Engineer: The target is a bacterial HTH cro/C1-type domain-containing protein: MNTKEVFGKRFKEIRKKFGYTQDKMAEIAGIEPQSISKIESGKNFPLLSNLDKIATKLGISLEDFFDYKHIETDENMRTEIVEIFDSLNIQDKQKLLRLARVLKI

The starting antibody Fv, numbered sequentially along each chain, is: VH: EVKLEESGGGLVQPGGSMKLSCATSGFTLGLYFMDWVRQSPEKGLEWVAEIPPDDDDGATYYAESVKGRFTISRDDSKRRVYLQMNTLRAEDTGIYYCTGANKEISGFQYWGQGTLVTVSA VL: DVVMTQTPLSLPVSLGNQASISCRSSQSVVDLNFENYLHWYLQKPGQSPKLLIYKASNRFSGVPDRFSGSGSGTDFTLKISRVEAEDLGVYFCSQDLFAPATFGSGTKLEIK

Folding the sequences together gives this model.
């Protein structure tokens, strides 16, 4: 998943968290709904000024659009799996490994 | 090899309707942005309509000059993109191109050869 | 809508010489990651447009290295280092950062 795709997923996540349609988000940003669609699909990045308009209206910081810790990128999924594994006792580590082997075909 | 081939153009009277078809091959249609772009001597190249990759929302987008009159659609099983044009006007006259692009390369990556639409009494 | 202005509208050139075409957008077409959504197309006589350069400077597959694009923001240039007969036609710039996508009026490259 490339940088635009991760950003697009986060952008869409924020839009849906506030219950906005693409049309409403476009209205806030002063751009067309098609432009929102291209951002969310990962084809385009926005202008920073348009992102700032959205952040201001929503009452969030620009940094919130870059909070990817919970997005299921390969890197983030790998990190989370390692953290879960490291927190388990030996029996549960073995169970996790058996479950992972079932998916490995 | 990507191939796009338009058909369905011709002569039509003002107020009439016409449906253009674009046969596609060499890529997975549902993963591409598919657009119609038209060309006329008076206005040059003009974007007309877009159907995004097969994803949530299912939205389609139109140039203001055709909004409410034109409908873009896609049939993945037949590997075709369509443009239904209703209430045609003289200013809709031009060569209509089917275009496609993936997410990685901006712009209109692939173009068909075009089909001529003439709106005249 | 973003207006794309090309200069010159007609460019007579001798074969083997360099050609340079300018494109100016009415708004900046660079994103927050410094990518420019400015593209160049060539329409040869009797053919459809074909993508030459995407995102200001990237040659599309099969495009010879004598084609190069440069510029950022609002001012862009397409250069052809040694014009060949197959390069003749009309060159268009376009932007697709802002909907609707818009095109320049074209520059006709022709033999002097």
């Amino acid at each position: 998943m490339n940088t635009k795709e991760v950003f697009g997923k986060r952008f869409k996540e924020i839009r849906k968290k506030f219950g906005y349609t693409q049309d409403k988000m476009a209205e806030i940003a002063g751009i067309e709904p098609q432009s929102i669609s291209k951002i969310e699909s990962g084809k385009n990045f926005p202008l920073l000024s348009n992102l700032d308009k959205i952040a201001t209206k929503l009452g969030i910081s620009l940094e919130d659009f870059f909070d990817y810790k919970h997005i299921e990128t390969d890197e983030n999924m790998r990190t989370e799996i390692v953290e879960i594994f490291d927190s388990l006792n030996i029996q549960d580590k073995q169970k996790l490994l058996r479950l992972a082997r079932v998916l490995k075909i | 090899e990507v191939k796009l081939e338009e058909s369905g153009g011709g002569l039509v009277q003002p107020g009439g309707s016409m449906k253009l078809s674009c046969a596609t091959s060499g890529f997975t249609l549902g993963l591409y942005f598919m657009d119609w772009v038209r060309q006329s001597p008076e206005k040059g190249l003009e974007w007309v309509a877009e159907i995004p990759p097969d994803d949530d929302d299912g939205a389609t987008y139109y140039a203001e000059s055709v909004k409410g009159r034109f409908t873009i659609s896609r049939d993945d099983s037949k590997r075709r993109v369509y443009l239904q044009m209703n209430t045609l006007r003289a200013e809709d006259t031009g060569i209509y191109y089917c275009t496609g692009a993936n997410k990685e390369i901006s712009g209109f990556q692939y173009w068909g050869q075009g089909t001529l639409v003439t709106v005249s009494a | 809508d973003v207006v794309m202005t090309q200069t010159p509208l007609s460019l007579p050139v001798s074969l083997g010489n360099q050609a340079s075409i300018s494109c100016r957008s009415s708004q900046s077409v660079v994103d927050l990651n410094f990518e420019n959504y400015l593209h160049w197309y060539l329409q040869k006589p009797g053919q459809s447009p074909k993508l030459l350069i995407y995102k200001a400077s990237n040659r599309f597959s099969g495009v010879p290295d004598r084609f190069s694009g440069s510029g950022s923001g609002t001012d862009f240039t397409l250069k052809i280092s040694r014009v060949e007969a197959e390069d003749l036609g009309v060159y268009f710039c376009s932007q697709d950062l802002f909907a609707p996508a818009t095109f320049g009026s074209g520059t006709k490259l022709e033999i002097k």

Analyst: All structures and binding outcomes here are computed, not measured.

Engineer: VH aspartate 57 to asparagine, with VL leucine 97 to lysine: good idea or bad idea?

Analyst: Bad idea; predicted binding drops. Neither the starting design nor this variant docks convincingly, so contacts can't explain why. The start remains our reference, the best design so far.

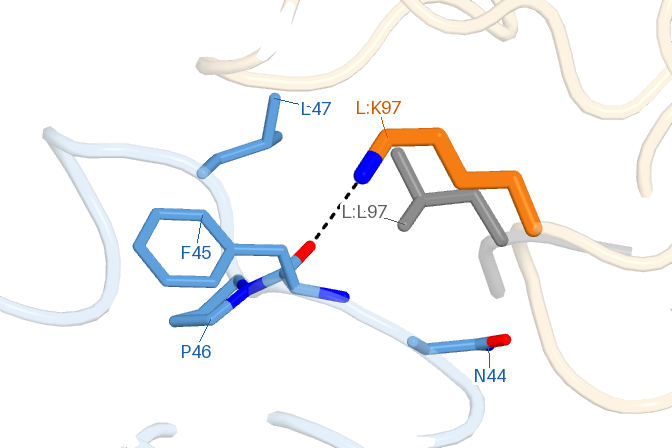
VL leucine 97 to lysine near target Asn44 and Phe45, with the old side chain gray, the new orange and target residues blue. Each close-up shows one of several predicted models, with close polar atoms joined by dashes; the description keeps to bonds found in a majority of the models.

Engineer: Would I regret ordering VH aspartate 57 to glutamate with VL asparagine 33 to leucine?

Analyst: No, modelled binding improves, and a definite pose appears. VH Glu57, in CDR-H2, forms salt bridges with target Arg15 and Lys16. VL Leu33, in CDR-L1, rests against target Thr3, Lys4 and Phe45. Longer acidic reach and added hydrophobic surface could both help. The pair becomes the reference.

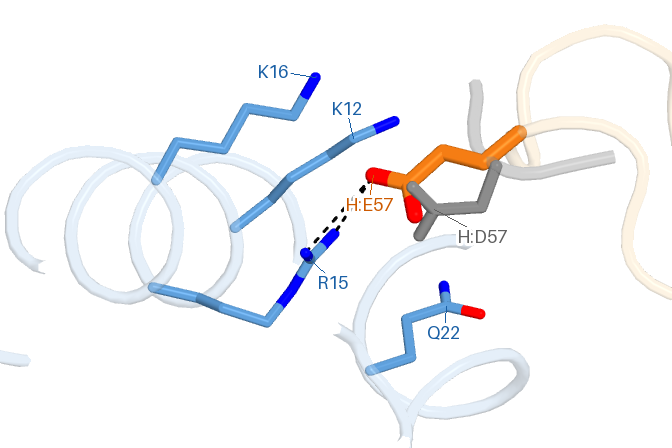
VH aspartate 57 to glutamate near target Arg15 and Lys16, with the old binder laid onto the new pose.

Engineer: What affinity change is expected from VH phenylalanine 33 to tyrosine plus VH alanine 59 to serine?

Analyst: None to speak of is predicted. In CDR-H1, Phe33 lies against target Ser41 and Lys43; tyrosine hydrogen-bonds to Ser41 and leans on Lys38 and Lys43. VH residue 59 only grazes target Gln22 either way. The reference stays.

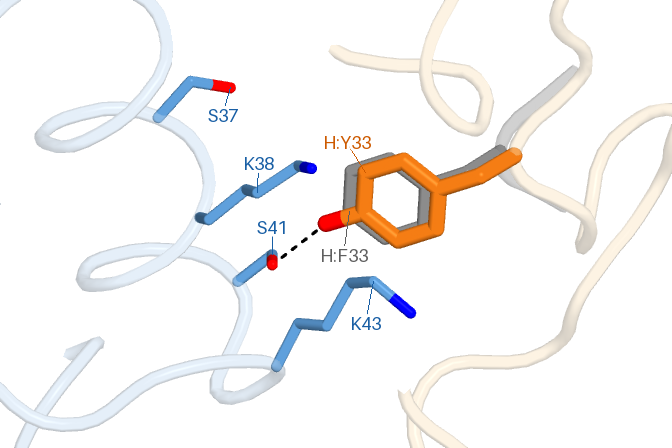
VH phenylalanine 33 to tyrosine near target Lys38, Ser41 and Lys43.

Engineer: Is VL aspartate 31 to threonine a good idea?

Analyst: Neither good nor bad; computed binding holds steady, so we leave it. This CDR-L1 residue loosens its contact with target Phe45. VL Tyr37 shifts its hydrogen bond from the target backbone at Phe45 to Lys43, which VH Lys103 stops touching.

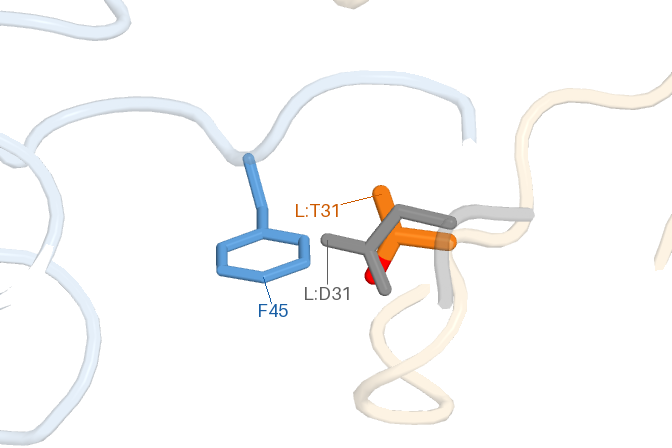
VL aspartate 31 to threonine beside target Phe45.

Engineer: Would I regret VL phenylalanine 34 to proline with VL tyrosine 37 to isoleucine?

Analyst: Not really; predicted binding is about the same, and the reference stands. Position 34 has no consistent target contact either way. Isoleucine loses Tyr37's packing on target Asn44 and its hydrogen bond to the Phe45 backbone, suggesting these are dispensable here.

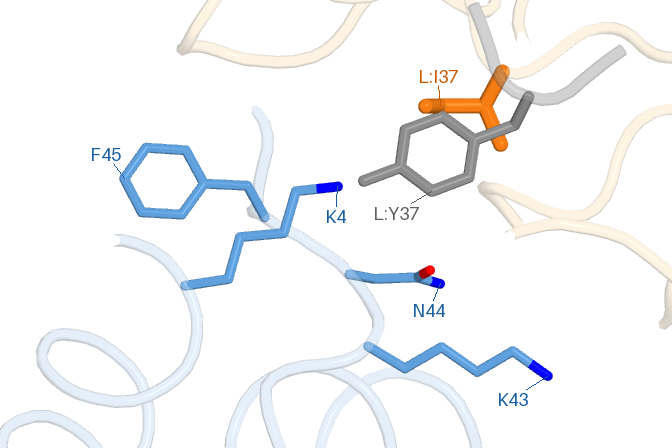
VL tyrosine 37 to isoleucine near target Asn44 and Phe45.

Engineer: What should I expect from VH aspartate 56 to alanine plus VL leucine 32 to isoleucine?

Analyst: A decrease in predicted affinity, with no reliable pose, so both are dropped. VH Asp56 hydrogen-bonds to target Gln22 and Ser37, despite sitting near like-charged Glu40. VL Leu32 nestles against target Phe45 and Leu48. Losing the polar group or moving the hydrophobic branch could be responsible.

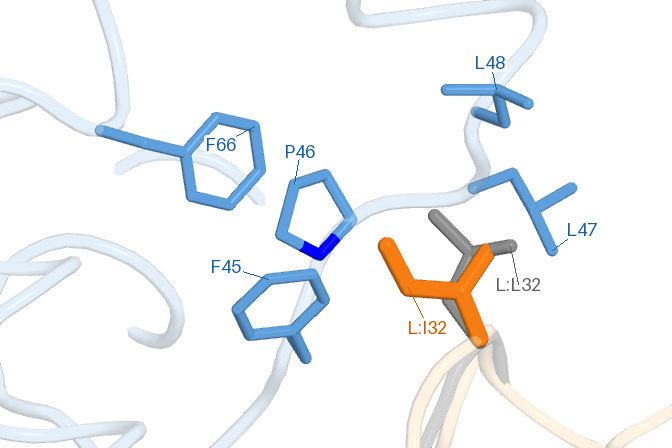
VL leucine 32 to isoleucine near target Phe45 and Leu48.

Engineer: VL leucine 97 to arginine: good or bad?

Analyst: Good; predicted affinity rises. In CDR-L3, leucine only brushes target Ser35, Asn44, Phe45 and Leu47. Arginine hydrogen-bonds to the Phe45 backbone, while its own backbone bonds to Asn44. VL Asp31 also gains a salt bridge with target Lys4. Arginine's long, donor-rich side chain seems to suit this loop, and we carry it forward.

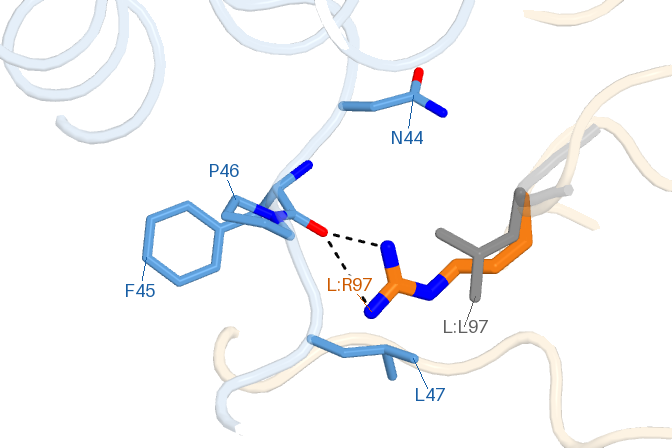
VL leucine 97 to arginine beside target Asn44 and Phe45.

Engineer: Is VH glutamate 50 to leucine with VL alanine 99 to threonine an order I'd regret?

Analyst: Probably; modelled binding gets far worse and the pose becomes uncertain. VH Glu50, in CDR-H2, hydrogen-bonds to target Gln34 and pairs with Lys38; leucine can do neither. VL Ala99 fits against target Glu32 and Gln34, where threonine might crowd. Either could hurt, and neither is kept.

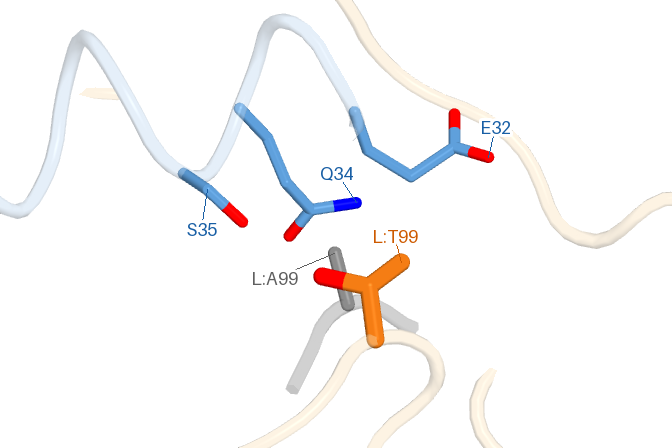
VL alanine 99 to threonine near target Glu32 and Gln34.

Engineer: What is the expected change for VL phenylalanine 98 to histidine?

Analyst: Essentially none is predicted, so the reference holds. Histidine gives up this CDR-L3 ring's contact with target Leu47, and VL Tyr37 loses its backbone partner at target Phe45. VL Arg97 gains another hydrogen bond to target Asn44, perhaps compensating.

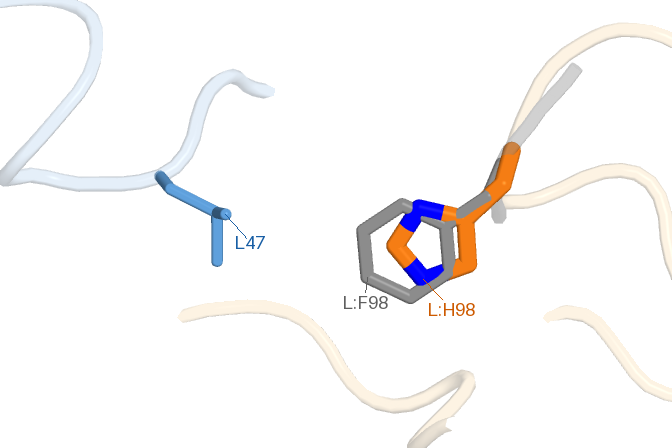
VL phenylalanine 98 to histidine near target Leu47.

Engineer: And VL phenylalanine 98 to threonine, good or bad?

Analyst: Bad; computed binding falls, and phenylalanine stays. Threonine also loses target Leu47, though VL Glu35 picks up contact with target Lys4. Since histidine is tolerated, that loss alone can't explain it; a ring may help support the loop.

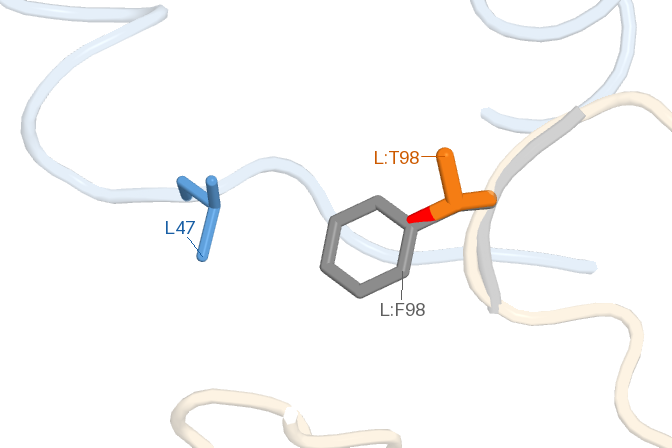
VL phenylalanine 98 to threonine near target Leu47.

Engineer: Would I regret VH glycine 58 to asparagine?

Analyst: No, predicted binding improves, and this becomes the reference. Neither residue holds a target contact, but neighboring VH Glu57 now touches target Gln22, while also approaching like-charged Glu40. The effect looks indirect, perhaps through the shape of CDR-H2.

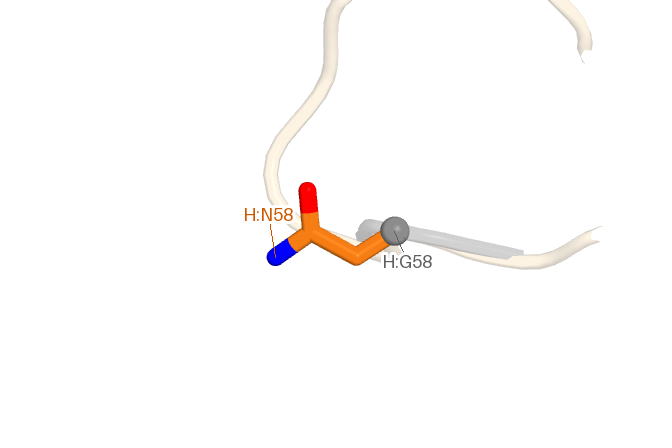
VH glycine 58 to asparagine, with no target residue close enough to draw.

Engineer: What is expected from VH glutamate 50 to glycine plus VL aspartate 31 to arginine?

Analyst: A large drop in predicted affinity, with no trustworthy pose. Glycine cannot bond to target Gln34 and Lys38 as glutamate does. VL Asp31 touches target Phe45 and pairs with Lys4, which arginine would likely repel. With two salt bridges removed together, blame can't be assigned. We keep the reference.

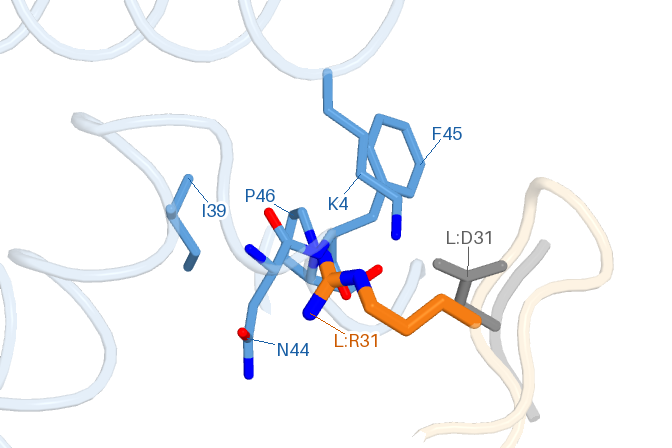
VL aspartate 31 to arginine near target Lys4 and Phe45, with the variant laid onto the earlier pose.

Engineer: VH serine 106 to threonine with VL arginine 97 to leucine: good idea or bad?

Analyst: Bad; modelled binding falls sharply, so both are discarded. In CDR-H3, threonine sits more snugly against target Lys43 than serine does. But VL Leu97 merely skims the target, losing the hydrogen bonds to Asn44 and Phe45. That is the likelier cause, though this step doesn't isolate it.

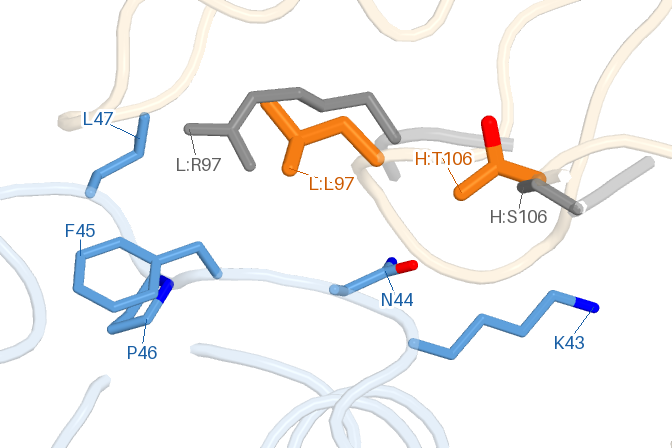
VL arginine 97 to leucine and VH serine 106 to threonine near target Lys43, Asn44 and Phe45.

Engineer: Would I regret VL aspartate 31 to threonine with VL alanine 101 to threonine?

Analyst: No, computed binding improves, and both join the reference. Thr31 keeps contact with target Phe45 but surrenders the Lys4 salt bridge. Thr101, in CDR-L3, just reaches target Lys38, where alanine had no steady contact. VH Lys103 now meets target Gly42, and VH Ser106 lies against Lys43 and bonds to it through its own backbone. VL Tyr37 loses its bond to target Phe45. Thr31 alone was neutral on an earlier reference, but credit here can't be divided.

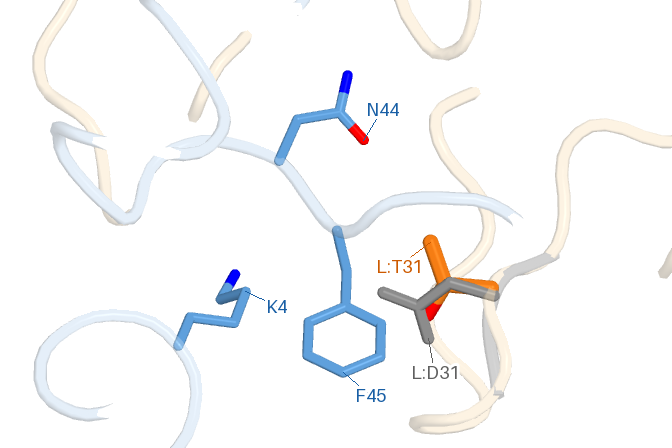
VL aspartate 31 to threonine near target Lys4 and Phe45.

Engineer: What is the expected change for VL arginine 97 to leucine alone?

Analyst: A large predicted decrease, so arginine stays. Leucine keeps the main-chain bond to target Asn44 but loses the side-chain bonds to Asn44 and the Phe45 backbone. The VH Glu50 salt bridge with target Lys38 goes too, as does VL Tyr37's contact with target Lys43. Arginine apparently steadies the wider interface.

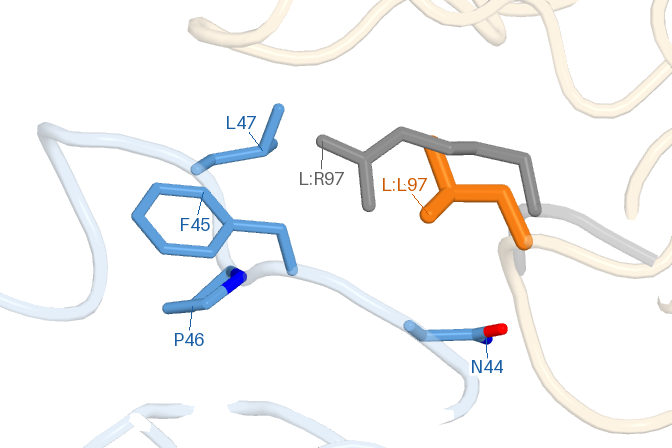
VL arginine 97 to leucine beside target Asn44 and Phe45.

Engineer: VH serine 106 to leucine with VL aspartate 96 to isoleucine: good or bad?

Analyst: Bad; predicted binding is much weaker, and no dependable pose remains. VH Ser106 and VL Asp96 use their backbones to bond to target Lys43 and Asn44, respectively. Bulkier hydrophobic side chains may displace those backbones, though either mutation could dominate. Neither is kept.

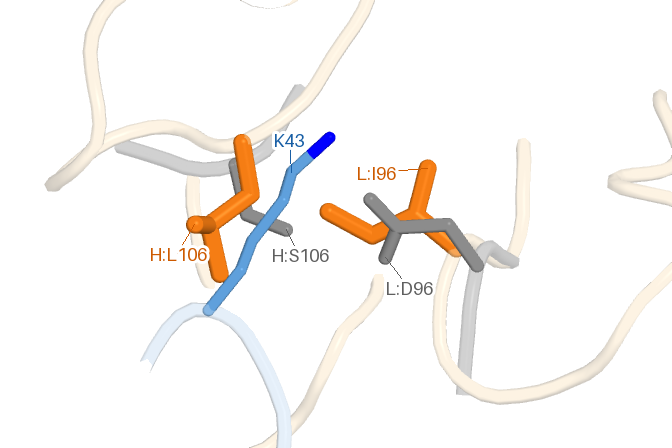
VH serine 106 to leucine and VL aspartate 96 to isoleucine near target Lys43, with the variant laid onto the earlier pose.

Engineer: Would I regret VL arginine 97 to phenylalanine?

Analyst: Probably; modelled binding worsens, so the reference stands. The ring settles on target Leu47, but the hydrogen bonds to Asn44 and Phe45 disappear. VH Glu50 loses its salt bridge, and VH Ser106 and VL Thr31 lose packing. Hydrophobic contact seems a poor substitute here.

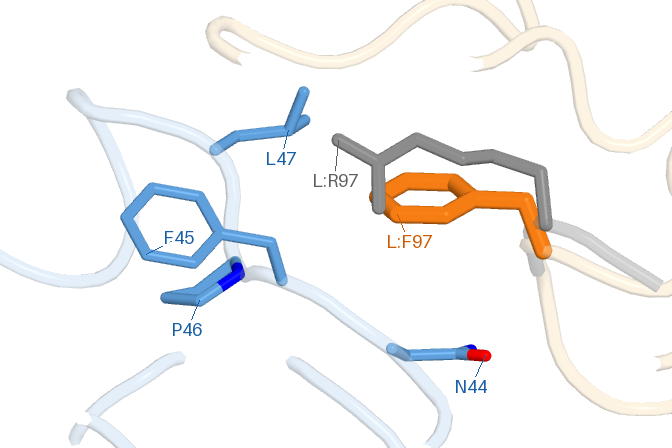
VL arginine 97 to phenylalanine near target Asn44, Phe45 and Leu47.

Engineer: Which design comes out best?

Analyst: The one carrying VH Glu57 and Asn58 with VL Thr31, Leu33, Arg97 and Thr101. It has a confident interface and far better predicted binding than the start: VH: EVKLEESGGGLVQPGGSMKLSCATSGFTLGLYFMDWVRQSPEKGLEWVAEIPPDDDENATYYAESVKGRFTISRDDSKRRVYLQMNTLRAEDTGIYYCTGANKEISGFQYWGQGTLVTVSA VL: DVVMTQTPLSLPVSLGNQASISCRSSQSVVTLLFENYLHWYLQKPGQSPKLLIYKASNRFSGVPDRFSGSGSGTDFTLKISRVEAEDLGVYFCSQDRFAPTTFGSGTKLEIK

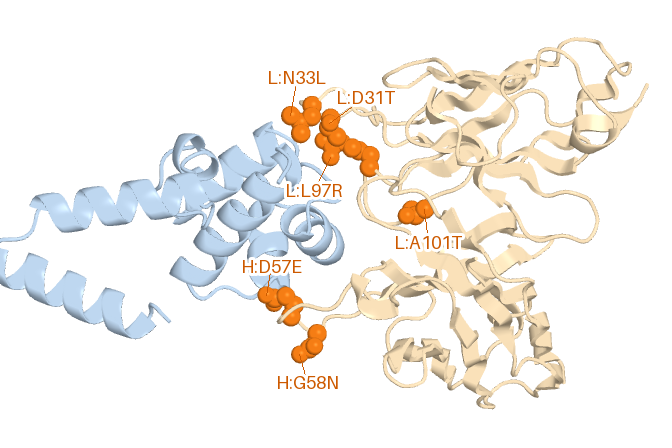
The final complex, with the target pale blue, the binder pale orange and side chains that differ from the start as orange spheres.

Engineer: What does this target want from a binder?

Analyst: The predictions most clearly favor arginine at VL 97, hydrogen-bonding to target Asn44 and the Phe45 backbone. They also favor acids at VH 56 and 57 facing target Lys12, Arg15 and Lys16, glutamate at VH 50 for target Gln34 and Lys38, and leucines at VL 32 and 33 against target Phe45, though that evidence comes from paired mutations. A ring at VL 98 and asparagine over glycine at VH 58 are favored too.

Avoid leucine or phenylalanine at VL 97, and threonine at VL 98. Be wary of removing the CDR-H2 acids, putting positive charge at VL 31, or placing bulky hydrophobic side chains at VH 106 and VL 96, whose backbones meet the target's Lys43–Asn44 loop.